# Fitting a nanobody to the helical face of an AlpA family regulator

How do you grip a surface that offers so little to hold? Much of this site is helix, rich in small alanines, with a few larger hydrophobic side chains set among charges and amides. A binder has to cover the nonpolar patches while satisfying polar groups that would otherwise keep their water.

Our target is an AlpA family transcriptional regulator from Rhodanobacteraceae, possibly just one domain of it. The structures and effects we will see come from a predictive model, and none has been measured.

Here is the target: MQSAPARQPLQWLRLPDLITRRRRSRSATYRDIEDGLFPPPVRLGANSSVWPEFEVDAIDRARLAGASDDDIRALVAQQVQNRKAAA

And here is the starting nanobody: QVQLQESGGGLVQAGGSLRLSCAASGSTENIFALGWYRQAPGKLRELVAAIFNSGGTKYADSVKGRFTISRDNAKNTVYLQMNSLKAEDTAVYYCNADALTFYSYERYWGQGTQVTVSS

Modelled complex:
Amino acid sequence: MQSAPARQPLQWLRLPDLITRRRRSRSATYRDIEDGLFPPPVRLGANSSVWPEFEVDAIDRARLAGASDDDIRALVAQQVQNRKAAA
Amino acid sequence: QVQLQESGGGLVQAGGSLRLSCAASGSTENIFALGWYRQAPGKLRELVAAIFNSGGTKYADSVKGRFTISRDNAKNTVYLQMNSLKAEDTAVYYCNADALTFYSYERYWGQGTQVTVSS
């Protein structure tokens, strides 16, 4: 029986990290969010918007595997729901 | 944790058919994509087919029209129907699951099943 891998600390990305990593501008990123193609930011206090890195990784992996926009919308919806799971 | 178990590999003549199965168990509710990869000797592992929670599918160009991926959600099982097999389809085939958890993204792999296509 394999033991569960140790959980890594949650890593946050800021918008400049996303622009560099995804090669998409600020406006394109927020347009993707409006279109359901990218998850919304998490706020860490006033004036700070961040994204969990593992959510961005999952989207990147899905795109690499050939996911369509509709596949990505389903994944993003799941990511948003996972954030609310404590409710 | 997700555990994946492949079955259905074997020896088959060129032009023949084979159906691979992959049963997923464990924390399967967070899987967002299932797929089949293959690796021939001396080559890198390559995607063969993927199926997403949306129902969307994707195939490598080399297998389009010959292979079909499908899913039985009640059994948490993904299938690869392989028709019109060619010698170049010879490889170890691996099942893959990509899953979200509350705090991470995980990739899981089966142990692999050998498919050998004889001329």

Numbering runs sequentially along each chain, with no antibody scheme.

At the outset, the binder's F32 in CDR1 lies against target A58 and L75, and framework L47 touches target A65. From CDR2, F52 covers target A62, A65, G66, A67 and D71. CDR3 reaches the region around target F54. Each round mutates the best design so far, which we call the reference, and is compared with it.

## Round 1: R107->G

We begin with R107->G, and predicted binding is about the same. In CDR3, R107 rests against target R61, putting like charges close together. Glycine gives up that contact, while binder N96 gains a hydrogen bond to R61 and binder D98 packs against it. Perhaps the gains and losses cancel. The reference stands.

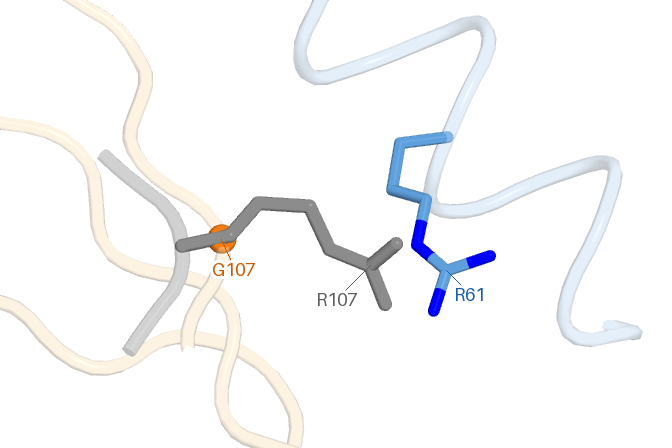
R107->G beside target R61, with the old side chain gray, the new one orange and target residues blue. Here and below, any dashes link polar atoms that lie close in one sampled model; some don't hold up in repeat predictions, and the text doesn't count them.

## Round 2: G56->K/R107->M

With G56->K/R107->M, we get a much poorer predicted binder. G56 in CDR2 only grazed target D71, and R107 lay against target R61. The model cannot place the variant confidently, so there are no new contacts to read. Since removing the arginine was tolerated before, we might suspect the lysine, but neither mutation is tested alone. We keep neither.

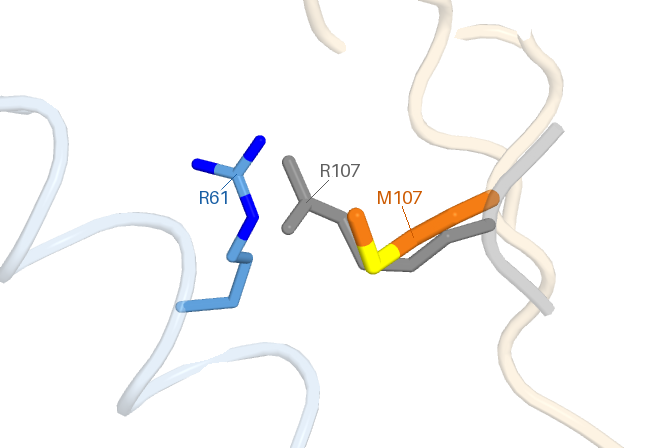
R107->M next to target R61.

## Round 3: L100->R

L100->R makes the modelled interface deteriorate sharply, and we discard it. The leucine, in CDR3, sat against target F54, Q78 and Q79; with arginine, no reliable pose emerges. A long, charged side chain is probably hard to accommodate between an aromatic ring and glutamines, which offer no countercharge.

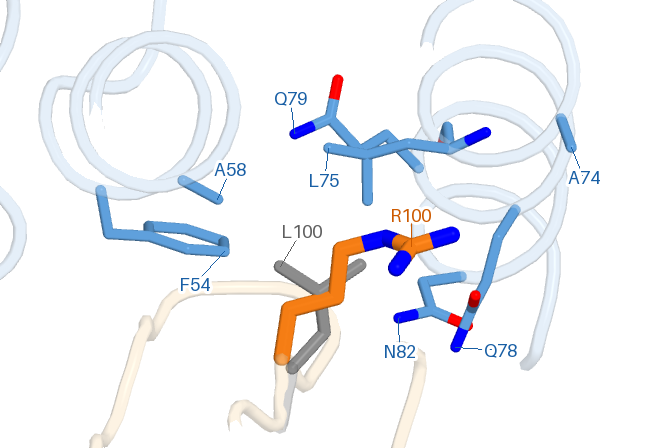
L100->R laid onto the earlier design's pose, among target F54, L75, Q78 and Q79.

## Round 4: S54->Y/Y105->E

For S54->Y/Y105->E, the predicted effect is strongly negative. Binder S54 hydrogen-bonded to target D71, and Y105 in CDR3 spread over target F54, D57, A58 and R61. The new pose is uncertain. Tyrosine may be too large beside D71, or glutamate may be repelled by D57; we cannot separate the two. The reference is unchanged.

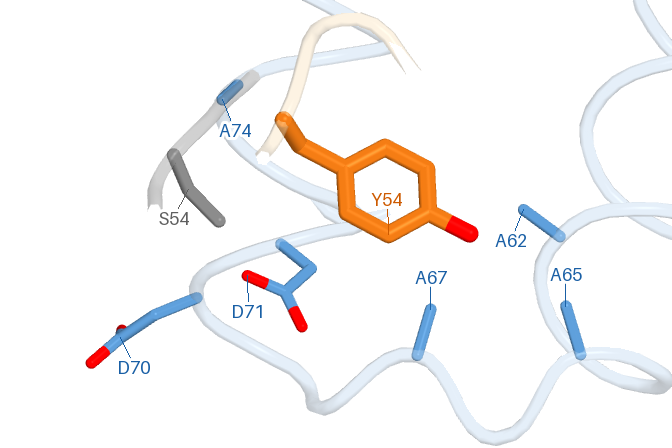
S54->Y near target D70, D71 and A74.

## Round 5: L100->Y/F102->L

The pair L100->Y/F102->L is less likely to bind, by the model, and is dropped. L100 had its place by target F54, Q78 and Q79, while F102, further along CDR3, touched target A85. Again we have no dependable pose. Tyrosine, like arginine, may be too bulky at binder position 100, though the other mutation could contribute.

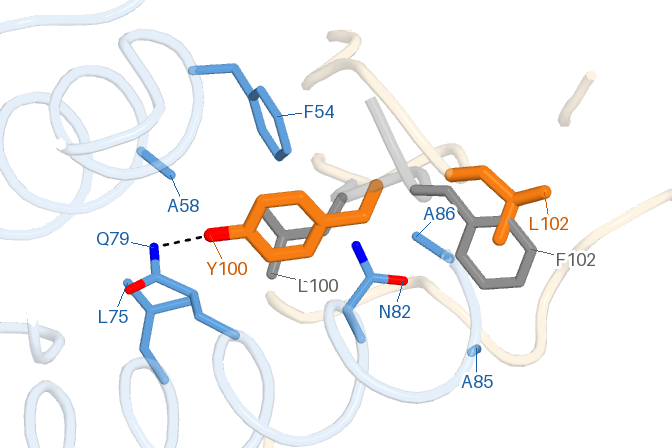
L100->Y/F102->L with target F54, Q79, N82 and A85.

## Round 6: L100->V/E106->N

Now take L100->V/E106->N: predicted binding is stronger. Valine keeps the packing on target F54, Q78 and Q79, and its backbone gains a hydrogen bond to target N82, although binder F102 loses contact with target A85. Neither E106 nor its replacement touches the target steadily.

A shorter side chain may let the loop settle closer, which would fit the trouble with larger residues here. But removing the glutamate's charge could also matter. Both mutations enter the reference.

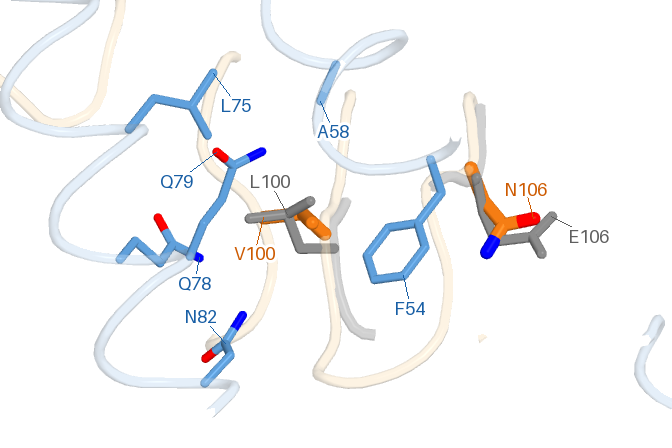
L100->V/E106->N with target F54, Q78, Q79 and N82.

## Round 7: S54->T

S54->T gives a better predicted binder, and we carry it forward. Threonine hydrogen-bonds to target D71 and packs against it, just as serine did, so the contacts alone do not explain the gain. Its branched side chain might hold the hydroxyl more steadily toward the carboxylate.

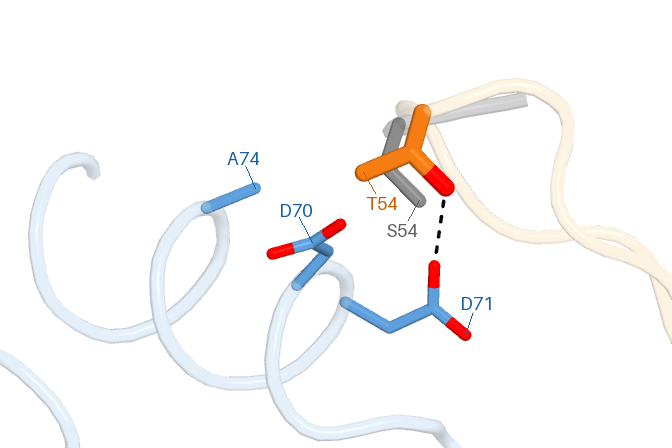
S54->T beside target D70, D71 and A74.

## Round 8: S104->G

With S104->G, the modelled interface deteriorates. Serine and glycine alike only skim target F54 from CDR3, and binder V100 even gains a backbone hydrogen bond to target Q78. Nothing in those contacts accounts for the decline. The reference keeps its serine.

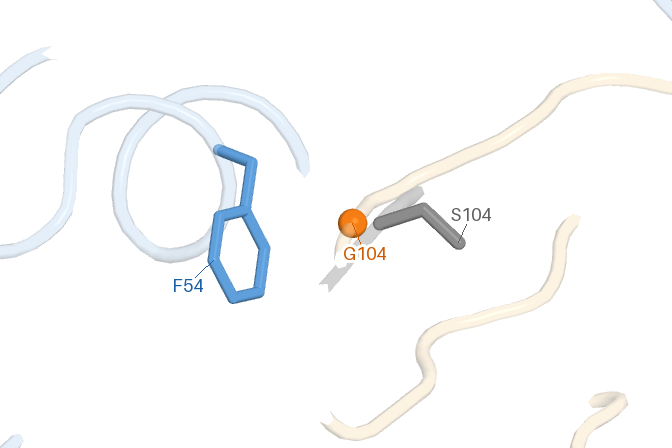
S104->G near target F54.

## Round 9: F102->R/S104->G

F102->R/S104->G has essentially no predicted effect. In the reference, F102 now leans on target N82. Arginine retains that contact and adds a hydrogen bond to the backbone of target A85, while G104 remains at the fringe of target F54. Given the previous round, the arginine may be offsetting a cost of the glycine. We adopt neither.

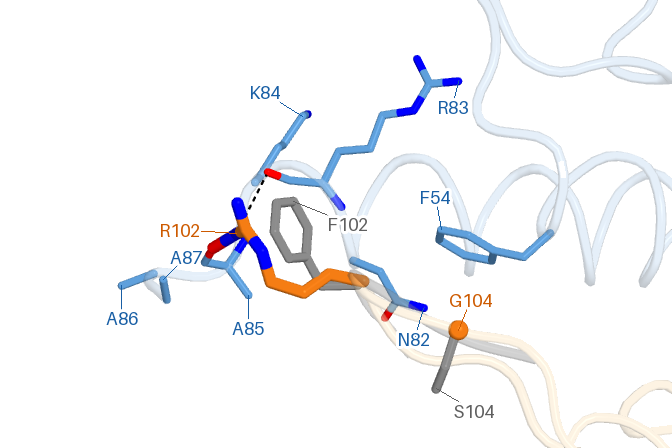
F102->R/S104->G with target F54, N82 and A85.

## Round 10: G56->R/Y108->R

Predicted binding is weaker for G56->R/Y108->R. Where glycine hardly reached target D71, R56 forms a salt bridge with it, packs on D71 and S68, and hydrogen-bonds to target S68 and the G66 backbone. Binder position 108 has no steady target contact before or after.

So attractive contacts do not guarantee a gain. Losing glycine's backbone freedom might be costly, as it may have been with lysine, or Y108 might support CDR3. The reference holds.

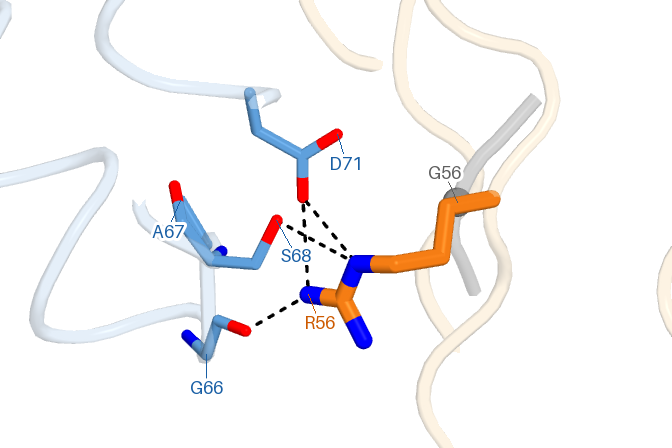
G56->R among target G66, A67, S68 and D71.

## Round 11: K58->N/F102->R

The modelled interface improves with K58->N/F102->R, which becomes the reference. In CDR2, K58 simply rested on target G66. Asparagine packs on target A65 as well and hydrogen-bonds to its backbone, and binder F52 regains a contact with target A62 that had lapsed. R102 again keeps the packing on target N82 and bonds to the A85 backbone.

Notice that both new side chains find backbone partners, a sensible way to grip alanines, whose side chains cannot form hydrogen bonds. The credit belongs to the pair.

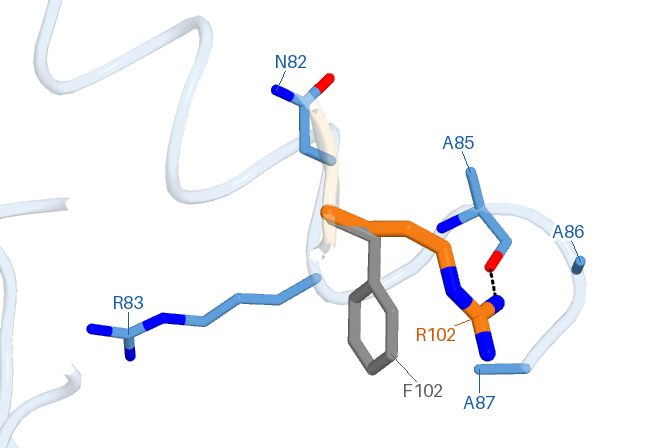
F102->R with target N82, A85 and A86.

## Round 12: T101->N

T101->N is about as likely to bind as the reference, by the model. Either residue, in CDR3, only brushes target F54 and N82, which may be why the swap matters little. Binder V100 picks up a backbone hydrogen bond to target Q78, without evident benefit. Threonine stays.

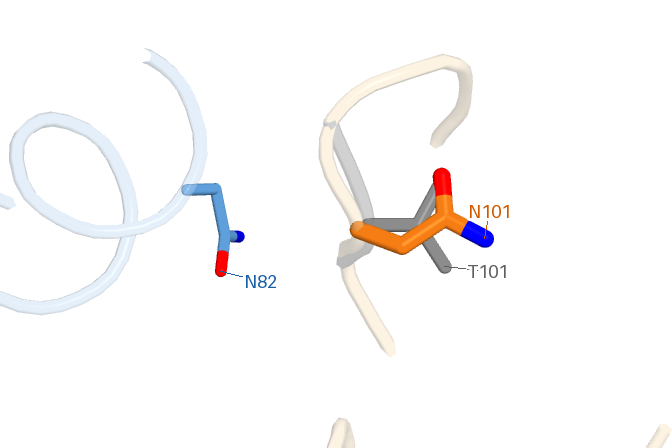
T101->N next to target N82.

## Round 13: F52->L/D98->Q

After F52->L/D98->Q, predicted binding is far weaker. F52 spanned target A62, A65, G66, A67 and D71, whereas D98 in CDR3 had only glancing contact with target R61. The model finds no convincing placement for the variant. A flat ring plausibly covers that shallow patch better than leucine can, but losing a negative charge near R61 may also hurt. Both original residues remain.

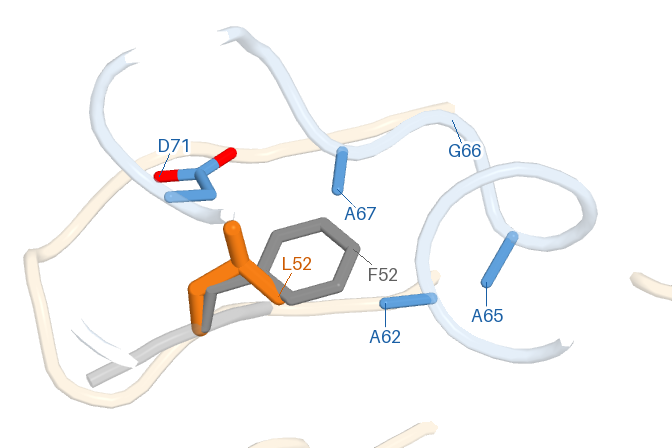
F52->L laid onto the earlier design's pose, over target A62, A65, G66, A67 and D71.

## Round 14: S104->G

We return to S104->G, now on the updated reference, and predicted binding hardly moves. As before, the position just grazes target F54, and binder V100 gains a backbone hydrogen bond to target Q78. The earlier penalty may depend on the surrounding sequence; both neutral results with this glycine include R102. We retain serine.

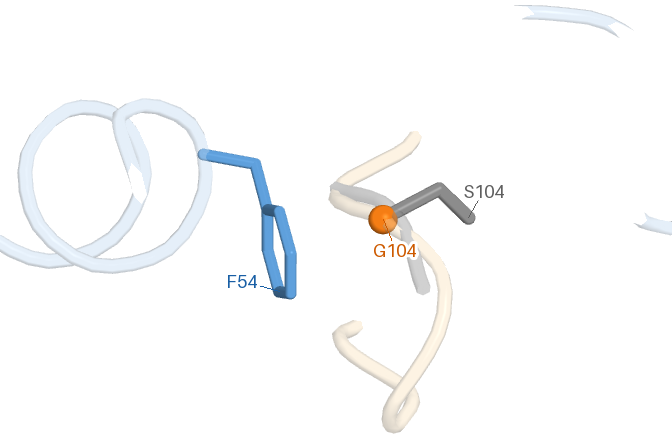
S104->G alongside target F54.

## Round 15: R102->T

R102->T leaves the modelled interface about as good as before. The arginine's packing on target N82 and bond to the A85 backbone disappear. Threonine touches target A86 instead, and binder T101 makes a backbone hydrogen bond to N82. Arginine thus seems replaceable, hinting that N58 mattered in round 11, but it stays in the reference.

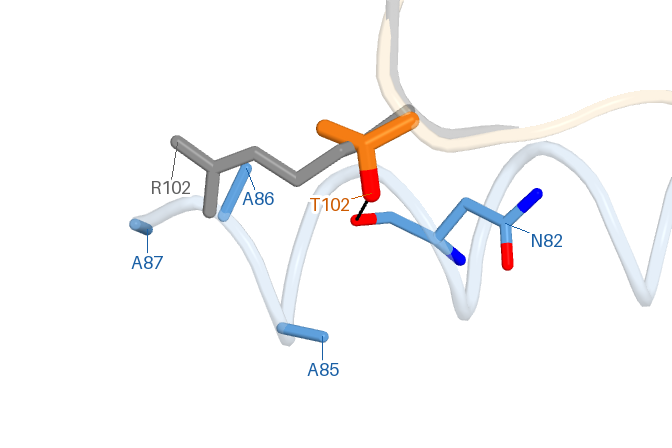
R102->T with target N82, A85 and A86.

## Round 16: N30->G

The predicted effect of N30->G is neutral. This CDR1 position hydrogen-bonds to target Q78 through its backbone, and glycine does the same, which probably explains the tolerance. Binder R102 loses its packing on target N82 at no apparent cost. We stay with asparagine.

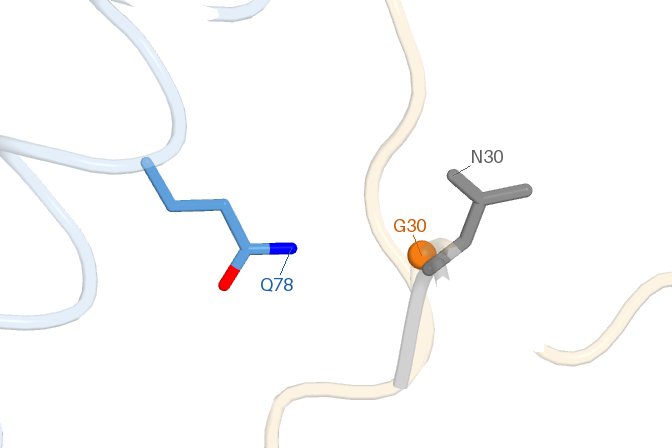
N30->G beside target Q78.

## Round 17: N53->S/Y105->A

N53->S/Y105->A is neither a better nor a poorer predicted binder. In CDR2, a faint contact with target Q78 gives way to one with target A74. Alanine at binder position 105 still touches target F54 but loses D57, A58 and R61. The tyrosine's broad footprint therefore looks dispensable, unless the serine compensates. Neither mutation is kept.

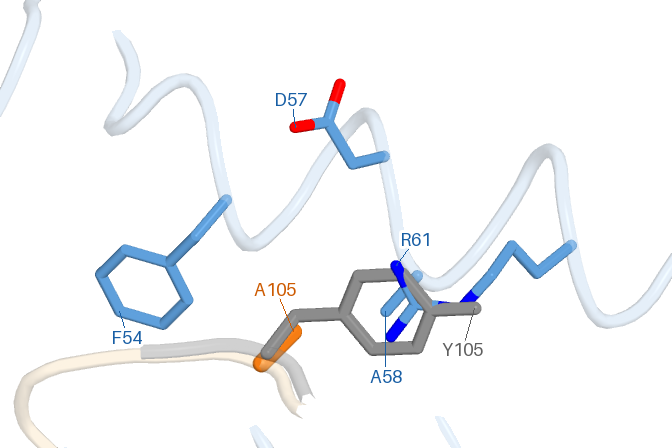
Y105->A with target F54, D57, A58 and R61.

## What this target asks of a binder

The best design overall is the reference from round 11, carrying S54->T/K58->N/L100->V/F102->R/E106->N. It is a much better predicted binder than the starting nanobody, and its interface is modelled with confidence.

Its sequence is: QVQLQESGGGLVQAGGSLRLSCAASGSTENIFALGWYRQAPGKLRELVAAIFNTGGTNYADSVKGRFTISRDNAKNTVYLQMNSLKAEDTAVYYCNADAVTRYSYNRYWGQGTQVTVSS

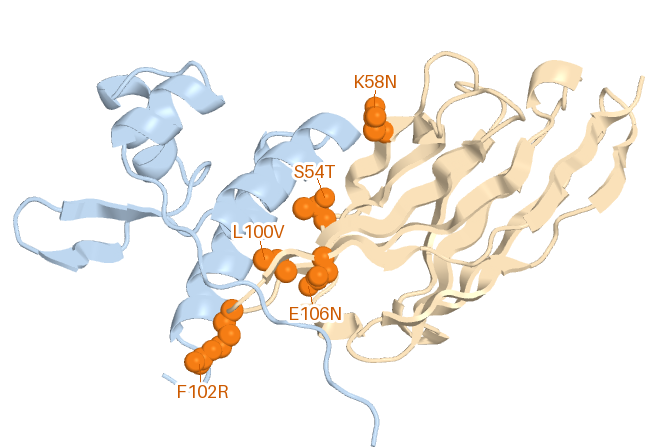
The whole final complex, with the target pale blue, the binder pale orange and side chains that differ from the start as orange spheres.

The predictions favor nonpolar cover with short polar side chains around it. On the binder, that means an aromatic ring at 52 over the target's alanine-rich patch, threonine at 54 for target D71, and asparagine at 58 reaching the backbone of target A65. At binder position 100, they favor a compact hydrophobic residue against target F54, Q78 and Q79. Binder F32 and L47 supply further packing, though neither was varied. Of these preferences, only the threonine was isolated as a gain.

There appears to be more freedom at binder positions 30, 101, 102 and 107, and perhaps 105, even where contacts look substantial. Glycine at 104 brings no predicted advantage.

The model argues against arginine at binder position 100. With less certainty, because they came in pairs, it also disfavors tyrosine at 54 or 100, leucine at 52, glutamate at 105 and long cationic side chains at 56. On this surface, the predictions suggest that a close fit counts for more than extra bulk or an added salt bridge.